# Changing a minibinder for ribonuclease VapC, residue by residue

The target is ribonuclease VapC from Actinomycetes.

Target sequence: MTLAVVDASVLAAFYAVDDSRRARIAERLSIGDTLFAPAHLDVEIVSALRGMALGIPELDRIVPEALAHLARFPIRRMPLSPLLNRAWELRDNLTVYDAAYVALAERLNAVLVTCDAKLANASGPECTFEQIA

Starting minibinder: MSNKTNEEFLKDWREELELIFRNSPMREKVLEKFEEVVKLVEGDDLRDPAVQARFEFLIDEVIVEVAKENQKQ

This is the structural model for those sequences.
């Protein structure tokens, strides 16, 4: 598989202090797959980092570096508007936020890489999942 | 100050596409179709946000098109 969609759970865990999955995520992101995400990825990561920093104030100092890294990491951000109809179709099974990742993976015929077991096991998606546990 | 030209914008885009698709069998086709889109906006000012938005939309549609063409069943 050469195309992968990466969701917010993967990147939030990658930037989290002391997440046990960081090494596996770093390895997975470095194998050279072509990486994609819907355009709302970045806002979701900022929101996750804000939440972590509220609990761990020392993170305030490292968050700007994490955001700079996110901005230059080779993930192609894809526009949301072509994904909206499919995301609506999935609304009974997924949040609209998660459905956008599924819609993009289906549109590209890409694997969807996630740390979220509920997403990986959801009914409705027609894409292949790769769960990082 | 900024003296970024269309050529500098296009160079940045080529570098980004080459990085994103560095290990992909789609790389050559994506870059070929990218150059076709470049011809469609020839003569436009890519510093204009509306022109840039149209250009970016066309490139993203190229990516989807090439991905579908490379699907195997």
């Amino acid at each position: 598989m050469t195309l992968a969609v990466v969701d917010a759970s993967v990147l939030a865990a990658f930037y989290a202090v002391d997440d046990s999955r960081r090494a596996r995520i770093a390895e997975r992101l470095s194998i050279g797959d072509t990486l994609f995400a819907p355009a709302h990825l970045d806002v979701e990561i900022v929101s996750a980092l804000r939440g972590m920093a509220l609990g761990i104030p020392e993170l305030d100092r490292i968050v700007p570096e994490a955001l700079a890294h996110l901005a230059r990491f080779p993930i192609r951000r894809m526009p949301l508007s072509p994904l909206l109809n499919r995301a609506w179709e999935l609304r009974d099974n997924l949040t609209v936020y998660d459905a956008a990742y599924v819609a993009l993976a289906e549109r590209l015929n890409a694997v969807l890489v996630t740390c979220d077991a509920k997403l990986a096991n959801a009914s409705g998606p027609e894409c292949t999942f790769e769960q990082i546990a | 100050m900024s003296n970024k030209t269309n050529e500098e914008f296009l160079k940045d885009w080529r570098e980004e596409l080459e990085l994103i698709f560095r290990n992909s069998p789609m790389r050559e086709k994506v870059l070929e179709k990218f150059e076709e889109v470049v011809k469609l906006v020839e003569g436009d000012d890519l510093r204009d946000p509306a022109v840039q938005a149209r250009f970016e939309f066309l490139i993203d549609e190229v990516i989807v098109e090439v991905a579908k063409e490379n699907q195997k069943q």

Every structure and effect on binding described here is a computed best guess, not a measurement.

## Trial 1: D60->I

In the starting design, our baseline, D60 sits on the binder's third helix, forming a salt bridge with target R76 and resting against M78 and P79. Changing it to isoleucine is predicted to be very harmful.

The variant has no reliable placement on the target. Isoleucine could suit the methionine and proline, but it cannot pair with an arginine, and that loss probably outweighs any added hydrophobic contact.

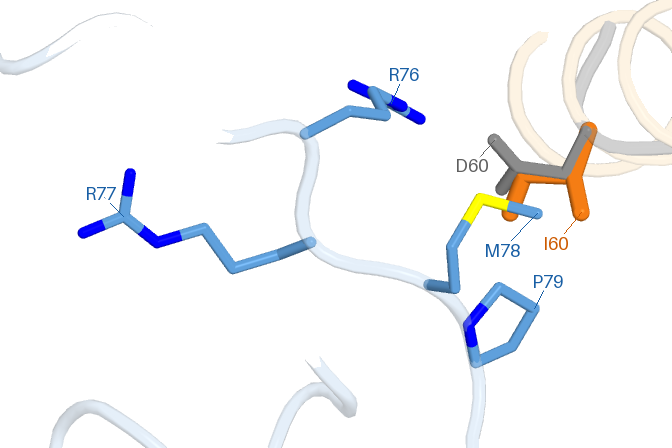
D60->I, laid onto the earlier design's pose, with the old side chain in gray, the new one in orange and target R76, R77, M78 and P79 in blue. Throughout, dashed lines are the polar contacts of just the one model drawn; the text counts only contacts that most of the models share.

## Trial 2: E16->Y

The binder's first helix also forms a salt bridge with target R76, through E16. A tyrosine here is predicted to be harmless, though no improvement, so the baseline stays.

Y16 lies against R76. Aromatic rings can interact favorably with an arginine's flat, charged end, which may make up for the missing salt bridge.

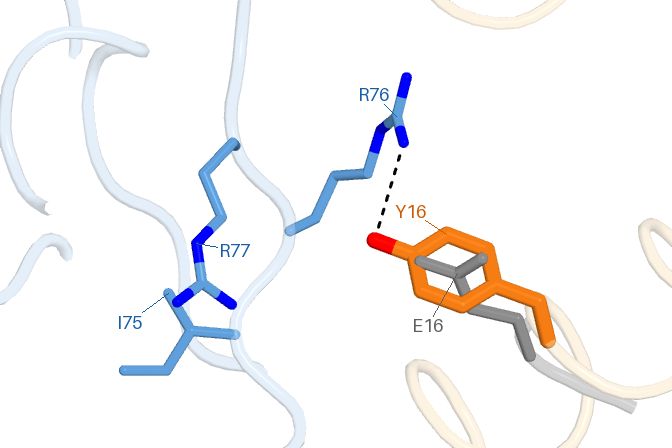
E16->Y beside target I75, R76 and R77.

## Trial 3: V64->E

V64, on the binder's third helix, leans against target R107. Glutamate in its place is predicted to diminish binding.

The complex no longer has a convincing arrangement. An acid beside an arginine looks attractive, but binder D60 and E61 are already close by, and E61 pairs with R107. The change may crowd negative charges while removing a useful nonpolar contact.

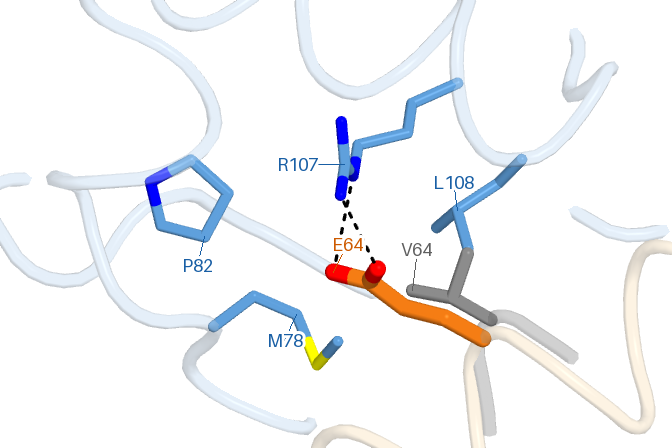
V64->E with target M78, P82, R107 and L108.

## Trial 4: I63->V

Next door, binder I63 touches target F36 and R76. Trimming it to valine is predicted to be harmful.

The binder's position becomes uncertain. Valine keeps the branched, hydrophobic character but is a carbon shorter, so reach probably matters at this spot.

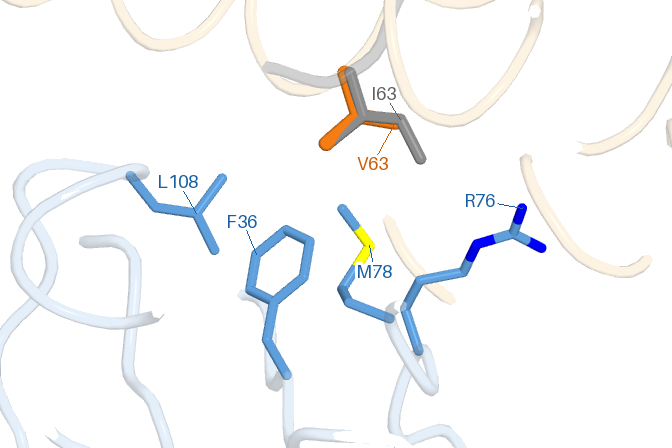
I63->V among target F36, R76, M78 and L108.

## Trial 5: F21->I

F21, on the binder's first helix, lies against T34 and F36 on a target strand. With isoleucine there, predicted binding diminishes sharply.

No dependable complex emerges. Hydrophobicity alone seems insufficient, perhaps because a branched side chain cannot cover the strand as a broad, flat ring does.

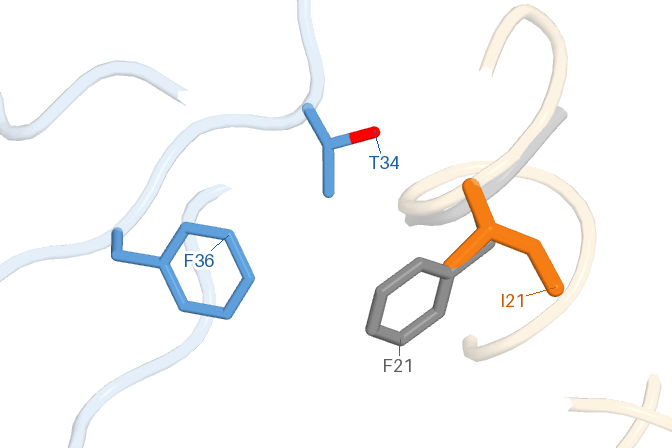
F21->I next to target T34 and F36.

## Trial 6: F21->N

The same binder ring, with its contacts to target T34 and F36, now becomes asparagine. The change is predicted to be very harmful.

Again the binder finds no clear seat. Asparagine could in principle hydrogen bond to a threonine, but it is small and polar, and likely leaves F36 without a good partner.

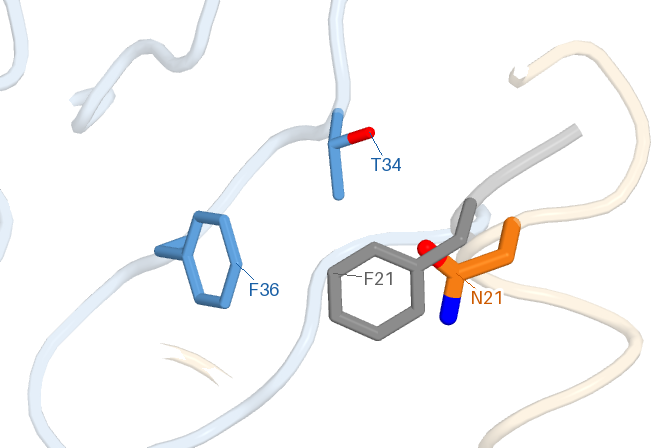
F21->N facing target T34 and F36.

## Trial 7: A67->I

A67, on the binder's third helix, brings only a methyl group to target L108. Isoleucine is predicted to boost binding greatly, and this variant becomes the baseline.

I67 reaches target L3 and F36. Meanwhile, binder Q71 trades its contact with N109 for a hydrogen bond to the backbone of L108, and binder M26 leaves L3. The likely explanation is that alanine left part of a hydrophobic patch uncovered, and the larger side chain fills the space.

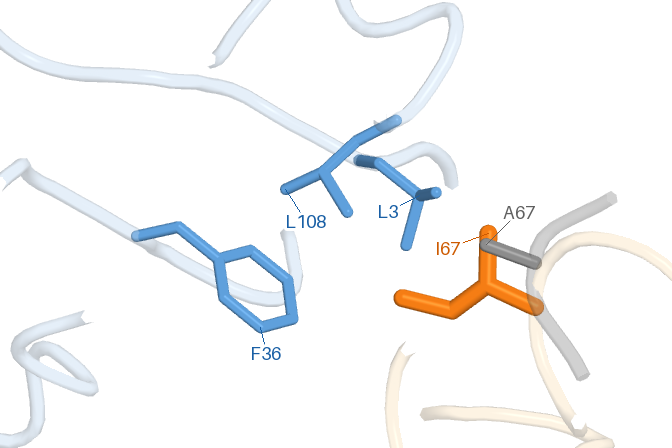
A67->I with target L3, F36 and L108.

## Trial 8: Q71->F

Near the binder's C-terminus, Q71 now hydrogen bonds to the backbone of target L108. The prediction for phenylalanine is a steep drop in binding.

F71 touches target L3 and N109, and binder M26 returns to L3. The ring cannot replace the hydrogen bond, however, and that polar link appears to be worth more than the added packing.

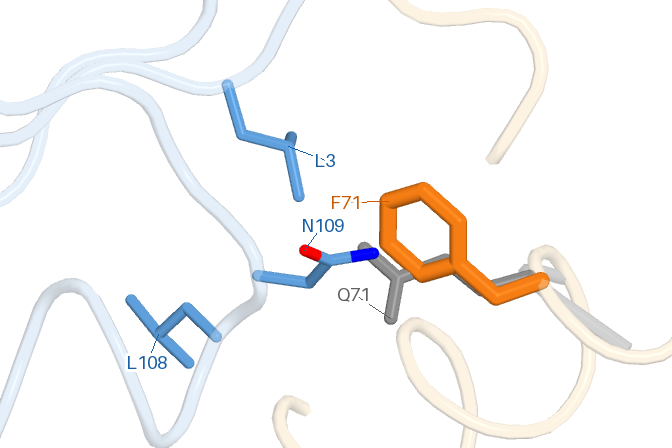
Q71->F near target L3, L108 and N109.

## Trial 9: F21->H

Back on the binder's first helix, histidine replaces the F21 that covers target T34 and F36. This is predicted to diminish binding severely.

The placement is unreliable, as it was with isoleucine and asparagine. Histidine is flat and aromatic, but smaller and more polar than phenylalanine. Together, these variants suggest that the site needs a ring that is both large and hydrophobic.

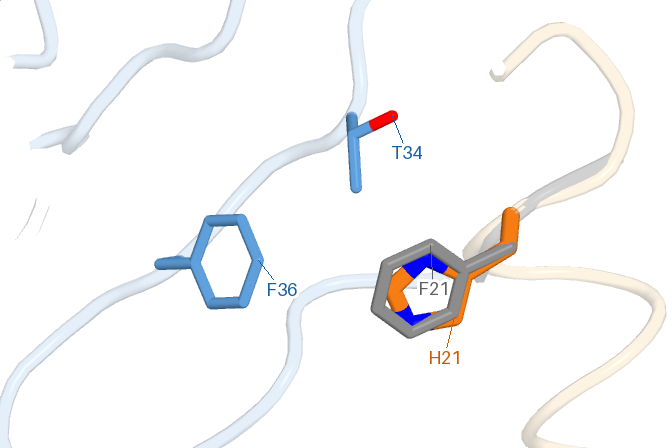
F21->H alongside target T34 and F36.

## Trial 10: F57->L

F57, on the binder's third helix, has no consistent contact with the target. Leucine is predicted to be helpful, and it joins I67 in the baseline.

L57 settles against target P79 and P82, and the interface shifts around it. Binder D60 moves its salt bridge from R76 to R107, binder E56 pairs with R76, and binder R22 meets P74. Binder W13 loses touch with R76, as does I67 with F36. Leucine may fit the prolines better than a rigid ring, though the rearranged salt bridges could also contribute.

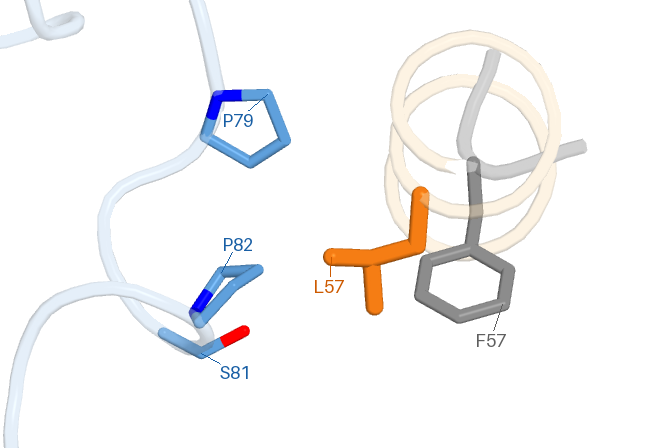
F57->L beside target P79, S81 and P82.

## Trial 11: I20->V

I20, on the binder's first helix, nestles against target P74, I75 and R76. Valine is predicted to be harmless, and with nothing gained the baseline keeps isoleucine.

V20 touches the same residues, although binder R22 slips away from P74. Unlike position 63, this site seems well enough served by the shorter side chain.

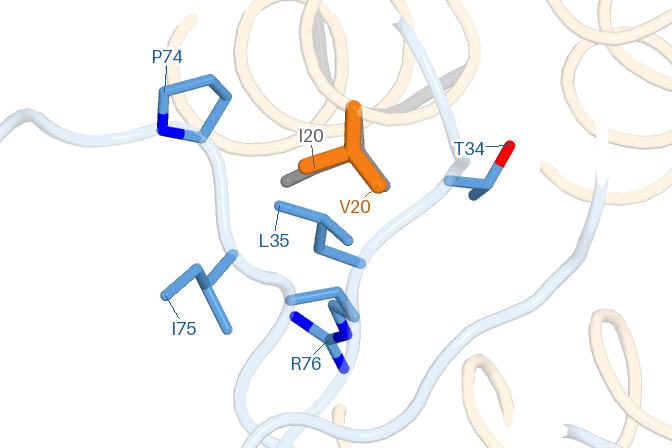
V20 and the I20 it replaces, with target T34, L35, P74, I75 and R76.

## Trial 12: E16->Q

Binder E16 still forms its salt bridge with target R76. Glutamine, its neutral look-alike, is predicted to diminish binding.

Q16 only grazes R76, and binder N23 loses its hydrogen bond to the backbone of target G32. Binder W13 and I67 regain their contacts with R76 and F36, respectively. Glutamine has neither glutamate's charge nor tyrosine's ring, so it probably has little hold on the arginine.

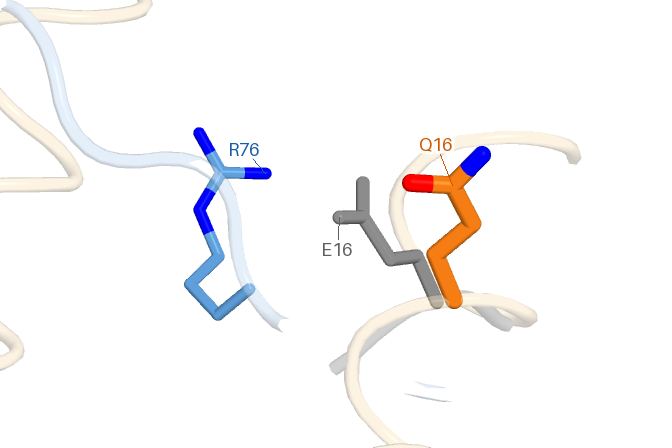
E16->Q opposite target R76.

## Trial 13: D60->N

In this baseline, binder D60 pairs with target R107 and rests against M78 and P79. Swapping the acid for its amide is predicted to be harmful.

N60 keeps M78 and P79 but forms no salt bridge. Binder L57 loses P82 and I63 loses M78, while W13 returns to R76 and I67 to F36. Because asparagine and isoleucine both fare poorly, the negative charge looks important, whichever arginine it serves.

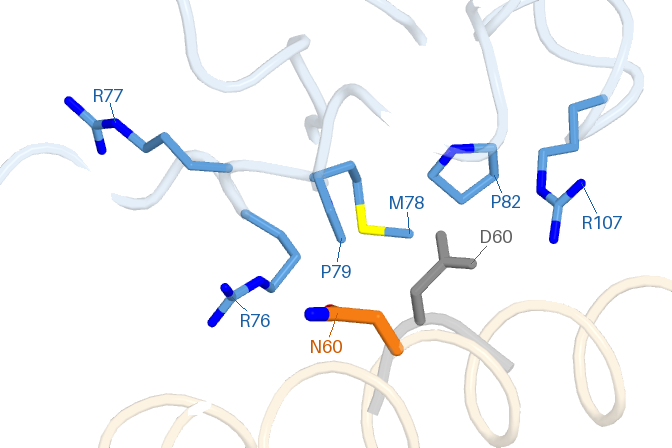
D60->N with target R76, R77, M78, P79, P82 and R107.

## Trial 14: E16->L

This time leucine replaces binder E16, the salt bridge partner of target R76. A large loss of binding is predicted.

The variant has no well-defined position on the target. Leucine offers no charge, aromatic face or hydrogen bond to the arginine. That could explain why it does worse than glutamine and why tyrosine was tolerated, although tyrosine was tried on an earlier baseline.

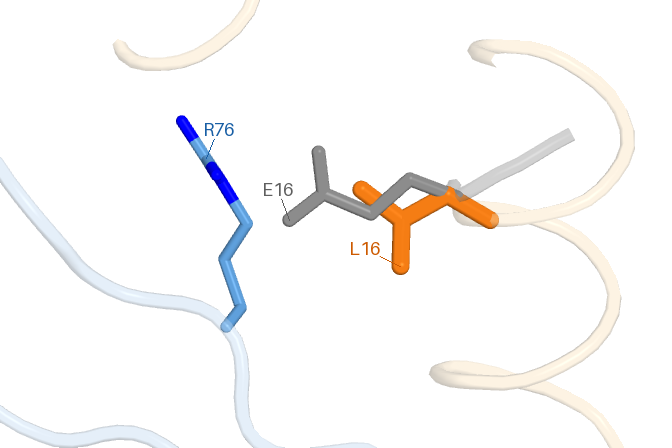
E16->L next to target R76.

## Trial 15: R54->K

R54, on the binder's third helix, makes no lasting contact with the target. Lysine is predicted to be harmless, with no benefit, and the baseline is unchanged.

K54 also stays clear of the target, though binder M26 picks up target L3 elsewhere. Exchanging one positive side chain for another away from the interface presumably alters little.

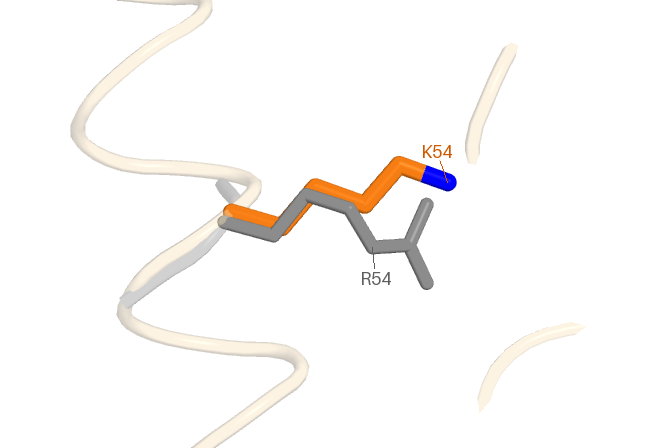
R54->K, with no target residue close enough to draw.

## Trial 16: L19->V

L19, on the binder's first helix, touches P74 in a target loop. Predicted binding stays about the same with valine, so the baseline retains leucine.

V19 still reaches P74, and binder M26 again meets target L3. A modest nonpolar side chain appears to be enough for this contact.

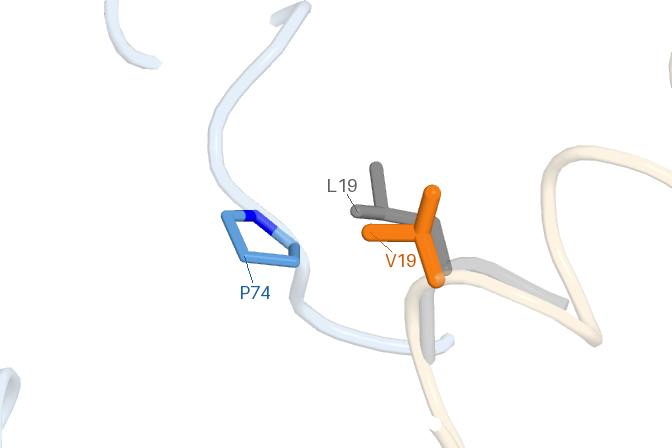
L19->V against target P74.

## Trial 17: I20->Y

Binder I20, tucked against target P74, I75 and R76, now grows into a tyrosine. The change is predicted to be very harmful.

Y20 touches the same residues, but the third helix's contacts shift. Binder D60 switches from R107 back to R76, L57 loses P82, I63 loses M78, and I67 regains F36. Since valine was tolerated, the likely problem is bulk, with the ring nudging the binder out of its better fit.

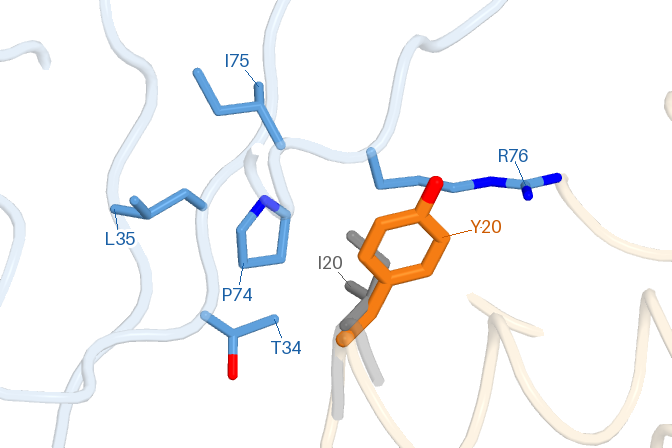
I20->Y among target T34, L35, P74, I75 and R76.

## Trial 18: E56->V

E56, on the binder's third helix, has paired with target R76 since the change to L57. Valine here is predicted to diminish binding greatly.

V56 merely brushes target P79, and binder I63 loses M78 while I67 regains F36. Losing the salt bridge is the most likely cause, and valine's weak tendency to form helices may add to the cost.

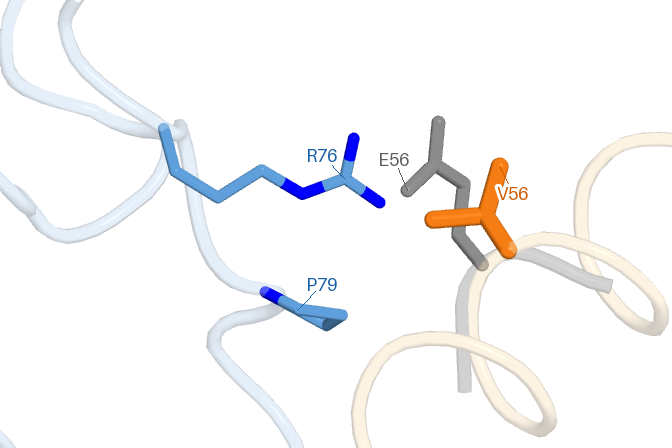
E56->V near target R76 and P79.

## The final design

The best design carries A67->I + F57->L. Its interface is predicted with confidence, and its predicted binding is far better than the starting design's.

Final sequence: MSNKTNEEFLKDWREELELIFRNSPMREKVLEKFEEVVKLVEGDDLRDPAVQARFELLIDEVIVEVIKENQKQ

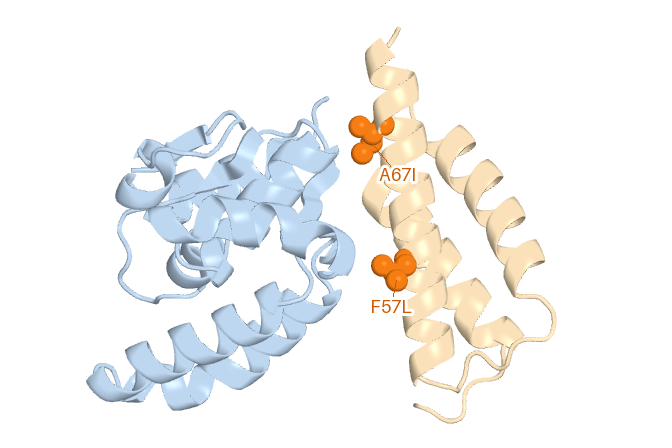
The final complex, with the target in pale blue, the binder in pale orange and the changed side chains, L57 and I67, as orange spheres.

## What this target wants from a binder

The predictions favor well-fitted hydrophobic side chains over the target's strands and neighboring helices. On the binder, that means phenylalanine at 21 for target T34 and F36, isoleucine at 63 for F36, R76 and M78, isoleucine at 67 for L3 and L108, and leucine at 57 for P79 and P82. Binder positions 19 and 20, by target P74, accept valine as well as their original residues.

They also favor acids placed to meet the target's arginines: binder E16 and E56 for R76, and D60 for R107. Tyrosine was a workable substitute at 16 in the starting design. At the edges, binder Q71 and N23 hydrogen bond to the backbones of target L108 and G32, though only Q71 was probed.

The changes to avoid, by these predictions, are neutralizing those acids with amides or aliphatic residues, shrinking F21 or I63, and putting a bulky ring at 20 or 71. Nor does every nearby arginine call for another acid: facing target R107, binder position 64 does better as valine than as glutamate.